Tuning a minibinder against an Amycolatopsis lectin domain

The target was a bulb-type lectin domain-containing protein from Amycolatopsis. Its site consisted mostly of loops, including His39 to Phe44, Ala58, Gly125 to Thr127, Glu132 and Phe144, with Asp129, Ser131 and Tyr141 on strands.

Target sequence: MRKTLITRMTAIAALCALLMTPLTTATANAAPARPATYHGHSLFRGDVLGPDDYLDSAGGNFILRMQTDGNLVEYWPGAGWKVCWASNTNGWPGSYATYQGDGNFVVYTSGGEPLWASNTVGGGGSTVDISESLRDYGSLYVGFTSIHYAC

Starting binder, 64 residues: QVEVDADDQREVTSEALVTIVESAEEGLSEEETMEVLEEEGIAEAFADNGISEDELRQKIRRAL

Predicted complex (target, then binder):
Amino acid sequence: MRKTLITRMTAIAALCALLMTPLTTATANAAPARPATYHGHSLFRGDVLGPDDYLDSAGGNFILRMQTDGNLVEYWPGAGWKVCWASNTNGWPGSYATYQGDGNFVVYTSGGEPLWASNTVGGGGSTVDISESLRDYGSLYVGFTSIHYAC
Amino acid sequence: QVEVDADDQREVTSEALVTIVESAEEGLSEEETMEVLEEEGIAEAFADNGISEDELRQKIRRAL
Repeated sequence: MRKTLITRMTAIAALCALLMTPLTTATANAAPARPATYHGHSLFRGDVLGPDDYLDSAGGNFILRMQTDGNLVEYWPGAGWKVCWASNTNGWPGSYATYQGDGNFVVYTSGGEPLWASNTVGGGGSTVDISESLRDYGSLYVGFTSIHYAC
Repeated sequence: QVEVDADDQREVTSEALVTIVESAEEGLSEEETMEVLEEEGIAEAFADNGISEDELRQKIRRAL
């Protein structure tokens, strides 16, 4: 049983389009925004999460989003959109995150200045992903290193 | 990064991660999980994309 995860984007977008006043979860469609690129369940070395791009965990329970405000945030939508982890790099619109060939996972400004790093240079593994394991449910991994234990 | 098949690599990795989670929930061992991944063609696809069996086993052990 292999799934394509197309349906998740459509549910979020529909909620925001009808109202002029609330600006809460309407961030995706309050103005003409570039479409989010969905990266599947993993970033590989050399991959980039551009502004508003995201990935999710294998079970779809967690989302890692490179927000347009410059914050890299892991959410648990099924727990009321609890913030599991954040880089706290908001205030730098146009920022992007990249899993580098050296093993580091870094948030850069649009001008290429580093804002946050996982500090995993020389680490093993080839993917950034989110654990669905019951032992560390929602842990964010850079290669083999957990940079955030459990949601 | 030398990925002519980057979309295939992502798809195979996604399938592997899903299978590993399902296998751990079913109580399968590391070797039983590897057998499932081999039967699904996922382990071979990993090797074809240059991702080591050891990395695949590390992901399984993480889930156990």

The binder docked mainly through helices 1 and 4. Every structure and effect here was computed, and none was measured. All mutations were in the binder, and each mutant was compared with its parent, the best design up to that point.

Glu40Leu + Glu55Asp + Arg62Thr appeared to compromise predicted binding, and no reliable pose emerged. In the parent's helix 4, Glu55 had hydrogen-bonded to target Ser126, while Arg62 paired with target Asp129 and lay against Tyr141. Threonine has neither the charge nor the reach for that salt bridge, a plausible cost, though the three mutations could not be separated.

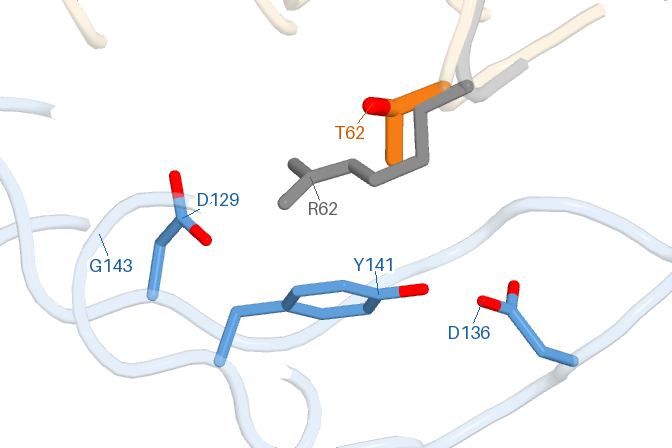
Arg62Thr on the parent's pose near target Asp129 and Tyr141, with the old side chain gray, the new one orange and target residues blue. The close-ups each come from a single predicted structure, whose polar contacts are dashed; the description keeps to bonds found in a majority of the models.

With Thr19Ser + Glu40Asp + Glu55Phe, modelled binding deteriorated and the docking became uncertain. Positions 19 and 40 had made no lasting target contact, so suspicion fell on Phe55, whose ring cannot replace the carboxylate's hydrogen bonds to target Ser126.

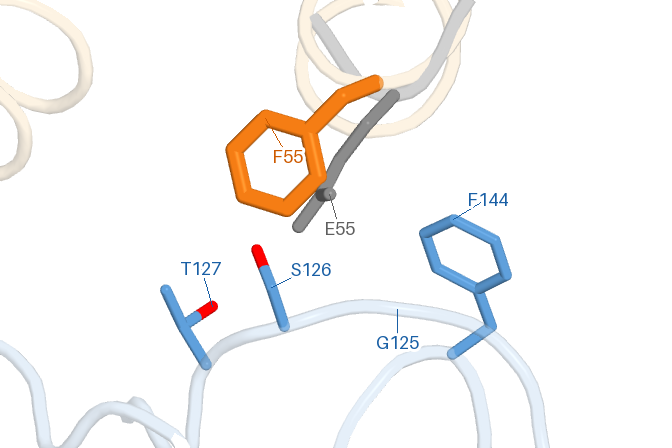
Glu55Phe on the parent's pose near target Ser126 and Phe144.

For Gln9Ser, predicted binding held steady. Gln9 in helix 1 had rested on target Phe44, which the shorter serine only grazed. The binder shifted and its loop residue Ile51 gained contact with target Ser126, perhaps making up the difference.

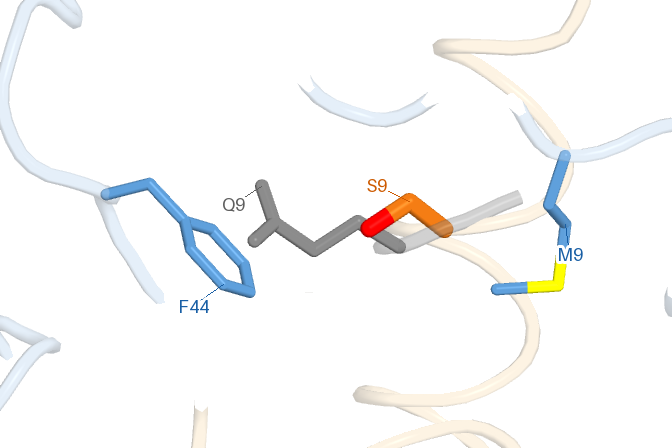
Gln9Ser near target Phe44, with the old binder laid onto the new pose.

Predicted affinity after Ile42Val + Glu55Asp was about the same. Position 42, in helix 3, stayed out of contact. Asp55 kept the hydrogen bonds to the side chain and backbone of target Ser126 and still touched Phe144, although its packing on Gly125 went, as did binder Lys59's salt bridge to target Asp129. A shorter carboxylate thus seemed tolerable.

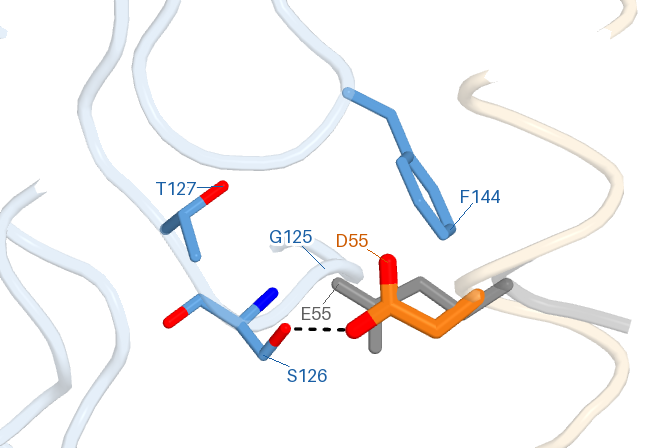
Glu55Asp near target Gly125, Ser126 and Phe144.

Thr13Val + Ile42Asp appeared to boost binding in the models, and this mutant became the parent. Position 13 in helix 1 packed on target Phe44 before and after, while position 42 made no stable contact. Trading a hydroxyl for a methyl beside an aromatic ring could explain the gain, but neither mutation was tried alone.

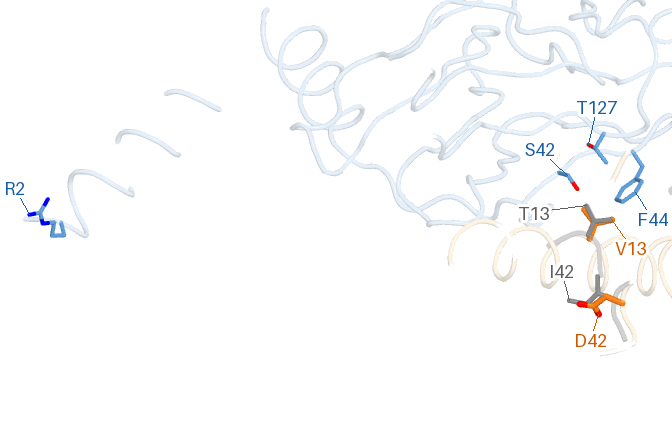
Thr13Val and Ile42Asp, with target Ser42, Phe44 and Thr127.

With Ser14Asn + Leu17His + Glu55Ser, computed binding deteriorated sharply, leaving no trustworthy pose. Ser14 and Leu17 in helix 1 had both leaned on target His41, and serine at 55 was probably too short to stand in for glutamate. Both contact helices changed at once, so the blame could not be assigned.

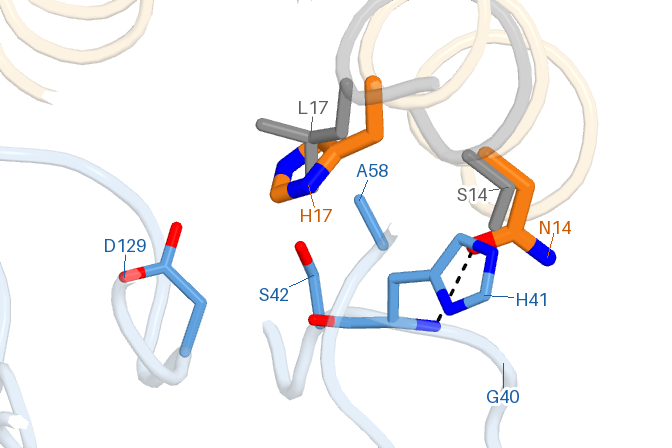
Leu17His and Ser14Asn near target His41 and Ala58.

For Glu55Val alone, predicted binding fell steeply and the binder found no dependable placement. Glutamate had packed on target Gly125, Ser126 and Phe144 while hydrogen-bonding to Ser126. Valine's side chain cannot form such bonds, which suggested that polar anchoring mattered here.

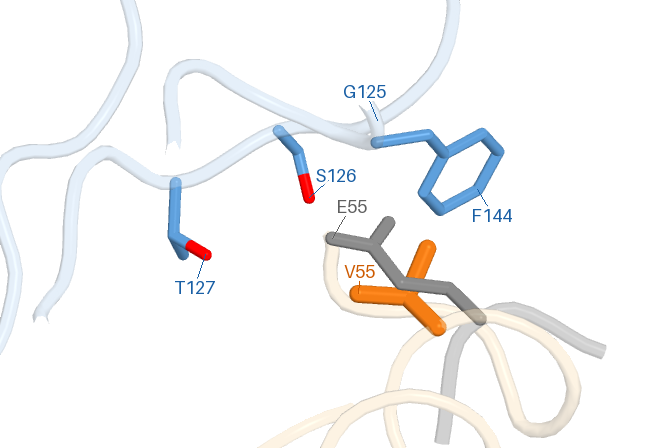
Glu55Val near target Gly125, Ser126 and Phe144.

Expected affinity decreased after Gln9Leu + Gln58Glu + Leu64His. Leu9 lost the contact with target Phe44, and so did binder Ile51. Glu58 in helix 4 still lay on target Phe144, though a charge is an unpromising partner for that ring. Terminal His64 gained a backbone hydrogen bond to target Arg135, apparently too little to compensate.

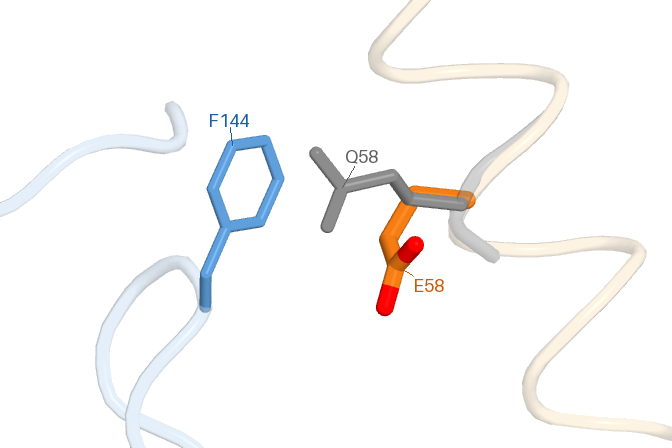
Gln58Glu beside target Phe144.

Ser14Leu appeared to weaken modelled binding. Serine had sat against target His41, whereas leucine packed on Phe44 in a shifted pose. Binder Arg62 gained hydrogen bonds to the target backbone, but Val18, Val21 and Ile51 lost their respective contacts with target Ala58, Glu132 and Phe44. The extra bulk seemed to unseat helix 1.

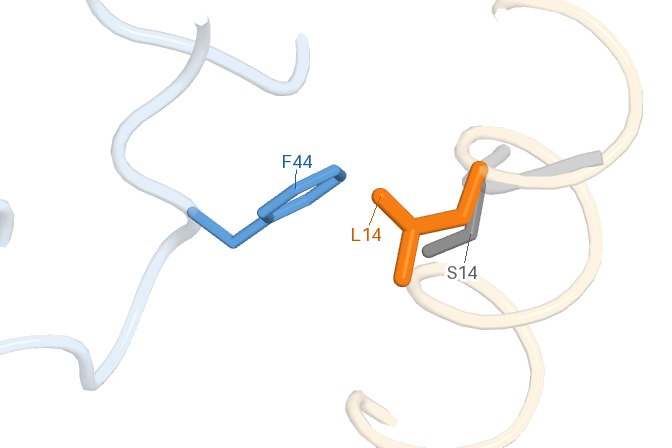
Ser14Leu near target Phe44, with the old binder laid onto the new pose.

With Arg10Phe + Gln58Arg + Arg62Ala, predicted binding deteriorated badly and no convincing pose remained. The parent's Arg10 had engaged target His39 and Asp47, and Arg62 had reached Asp129, Ser131, Ser133 and Tyr141. Neither replacement could form a salt bridge, and Arg58 brought a charge to the position facing target Phe144. Any of these might have contributed.

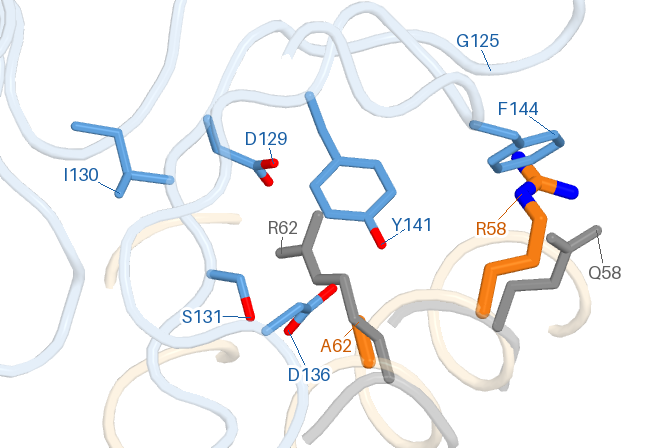
Arg62Ala and Gln58Arg on the parent's pose near target Asp129, Tyr141 and Phe144.

For Val13Ala + Val18Gln + Gln58Val, computed binding declined. Ala13 and Val58 still touched target Phe44 and Phe144 respectively, but with smaller side chains. Val18 had packed on target Ala58, whereas polar Gln18 merely brushed it and His41. Thinner nonpolar packing was a reasonable reading.

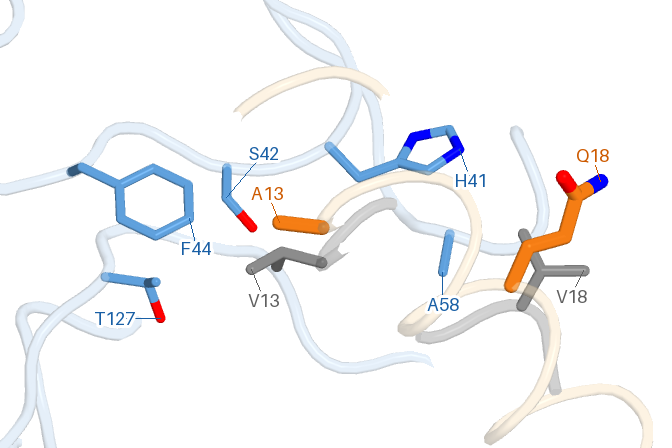
Val13Ala and Val18Gln near target His41, Phe44 and Ala58.

Predicted affinity dropped greatly after Arg10Lys + Glu55Trp, with no well-defined docking. Lysine preserved the charge that had paired with target Asp47, while tryptophan put a bulky ring where a carboxylate had met target Ser126. Given the earlier results at 55, tryptophan was the likelier cause.

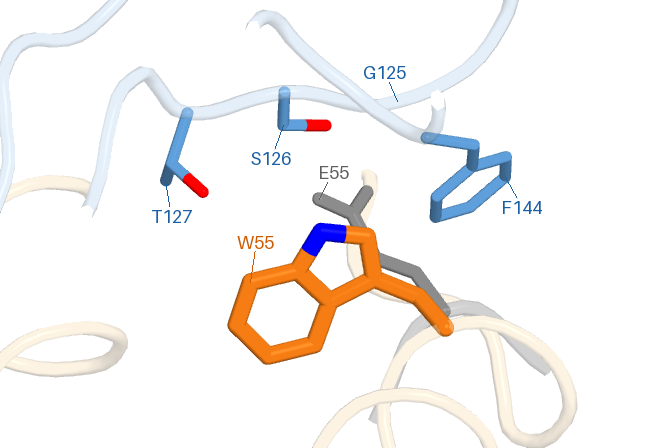
Glu55Trp near target Ser126 and Phe144.

Glu55Ile appeared to compromise binding severely in the models, again without a credible pose. Like valine, isoleucine is branched and nonpolar. Its additional carbon apparently could not make up for the hydrogen bonds glutamate had made to target Ser126.

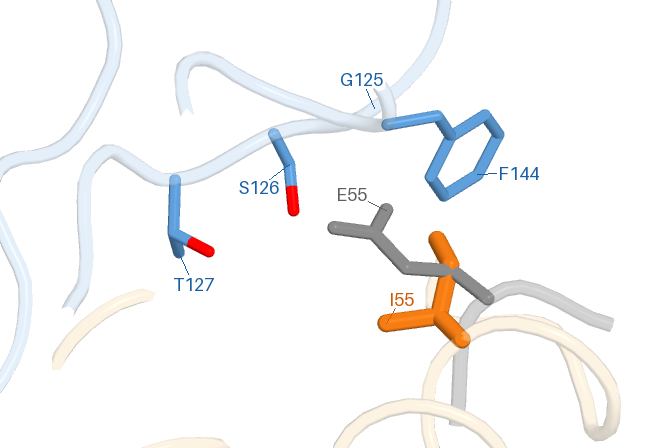
Glu55Ile near target Gly125, Ser126 and Phe144.

With Gln58Trp, predicted binding improved greatly, and the mutation was carried forward. Glutamine had packed only on target Phe144, but the broad indole covered both Phe144 and Tyr141, probably burying more aromatic surface. Binder Ile51 also reached target Ser126, and the backbones of binder Arg61 and Arg62 hydrogen-bonded to target Arg135.

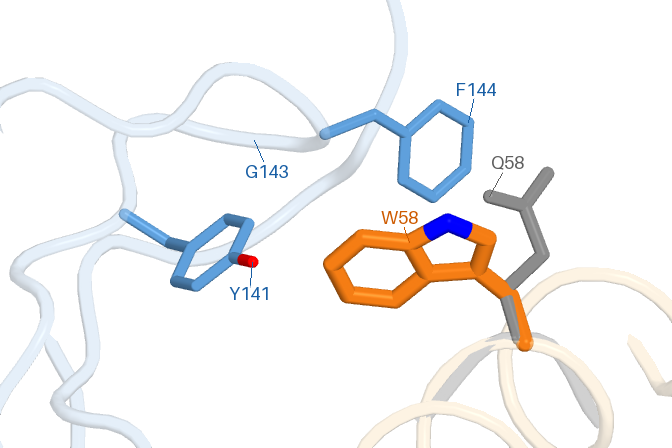
Gln58Trp beside target Tyr141 and Phe144.

For Arg61Asn + Arg62Lys, modelled binding deteriorated. Both helix 4 positions lost their bonds to target Arg135. Lys62 stayed on target Tyr141 and hydrogen-bonded to it, but left Ser131 and switched its salt bridge from Asp129 to Asp136. Arginine's flat guanidinium may have fitted this patch better, though Asn61 could also have been responsible.

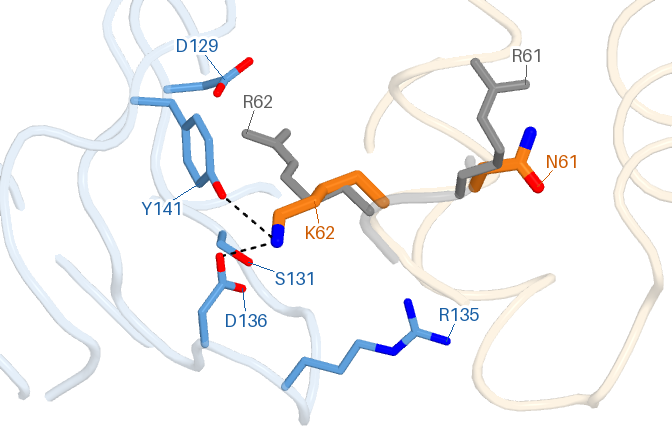
Arg62Lys and Arg61Asn near target Asp129, Arg135, Asp136 and Tyr141.

Predicted affinity was maintained after Arg10Glu, and the parent was retained. The charge reversal in helix 1 replaced a salt bridge to target Asp47 with a nearby like charge. However, Glu10 kept the packing on target Phe44 and gained a hydrogen bond and packing with His39, which may have offset the repulsion.

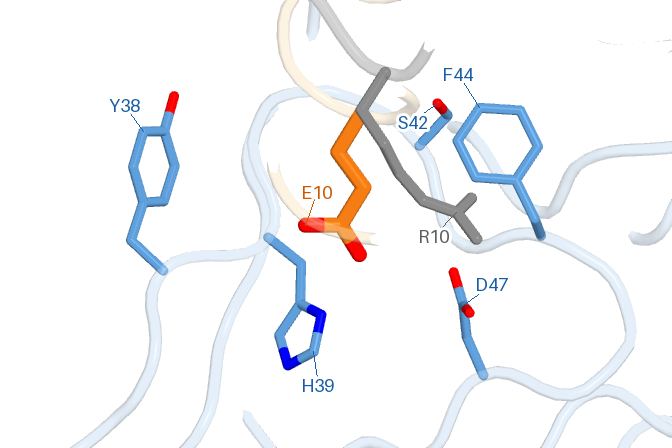
Arg10Glu near target His39, Phe44 and Asp47.

Arg10Glu + Thr33Ile + Ile51Phe appeared to strengthen computed binding, giving a new parent. Glu10 gave up target Asp47, packed on His39, Gly40 and Phe44, and hydrogen-bonded to the His41 backbone, while binder Leu17 lost contact with that histidine. Phe51 touched target Phe44 and Ser126 as isoleucine had, and Ile33 lay off the interface. Since Arg10Glu alone had been neutral, the added aromatic ring was an attractive but unproven explanation.

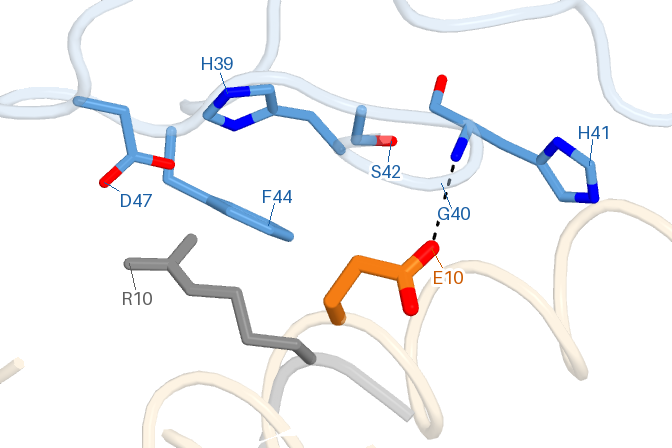
Arg10Glu near target His39, Gly40, His41 and Phe44.

With Glu10Arg + Val21Asp + Arg62Lys, predicted binding deteriorated markedly. Arg10 regained target Asp47 but dropped the His41 bond, and Lys62 kept Asp129 and Tyr141. Val21 in helix 1 had packed on target Glu132, whereas Asp21 only skimmed Gly59, plausibly repelled by the glutamate. Binder Ser14 and Glu55 also lost packing on target His41 and Phe144 respectively, although binder Leu17 gained some on His41 and Ala58.

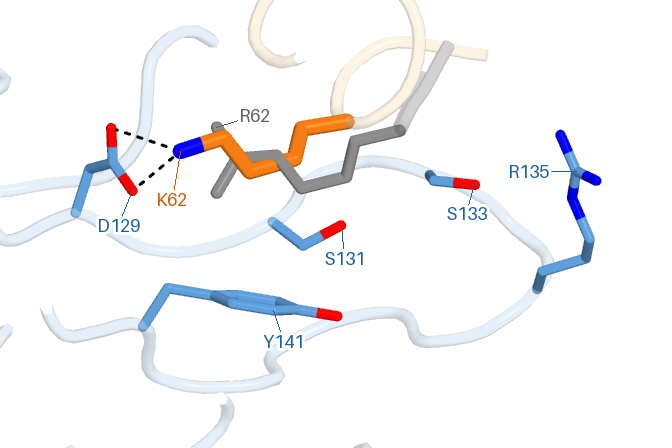
Arg62Lys near target Asp129, Ser131, Ser133 and Tyr141.

For Glu15Ala + Val21Leu + Asp42Ile, modelled binding improved, and all three were kept. Leu21 held the contact with target Glu132 and extended to Ala58. Positions 15 and 42 had no persistent contacts, making leucine's longer reach the most visible explanation, though it was never isolated.

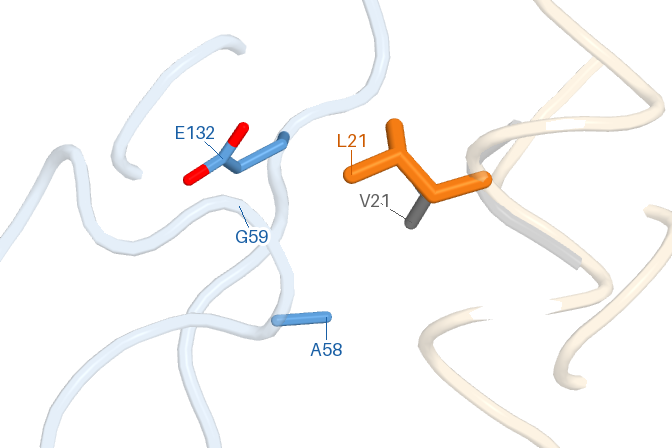
Val21Leu near target Ala58, Gly59 and Glu132.

That mutant was the best overall, with a confidently modelled interface and far better predicted binding than the start. It carried Arg10Glu + Thr13Val + Glu15Ala + Val21Leu + Thr33Ile + Ile51Phe + Gln58Trp, with position 42 back at isoleucine.

Final binder: QVEVDADDQEEVVSAALVTILESAEEGLSEEEIMEVLEEEGIAEAFADNGFSEDELRWKIRRAL

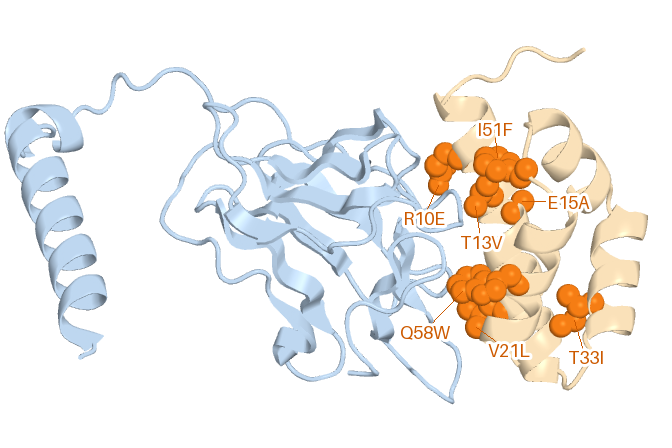
The final complex, with the target pale blue, the binder pale orange and side chains that differ from the start as orange spheres.

Taken together, the predictions favored a binder that covered the target's aromatic rings while keeping its polar anchors. On helix 4, that meant tryptophan at 58 against target Tyr141 and Phe144, the clearest single gain, and a carboxylate at 55 for target Ser126, with glutamate retained and aspartate tolerated in one mutant. Binder Lys59 and Arg62 supplied positive charge for target Asp129. Lys59 was never varied, and every mutant replacing Arg62 fared worse, though always alongside other mutations.

Elsewhere the models favored Val13 and Phe51 against target Phe44, a small residue at 14 beside His41, and nonpolar Val18 and Leu21 near Ala58, with most of that evidence coming from combined mutations. Position 10 accepted either arginine or glutamate. The predictions argued most firmly against nonpolar side chains at 55, then against bulk at 14, and more tentatively against an acid at 21 facing target Glu132.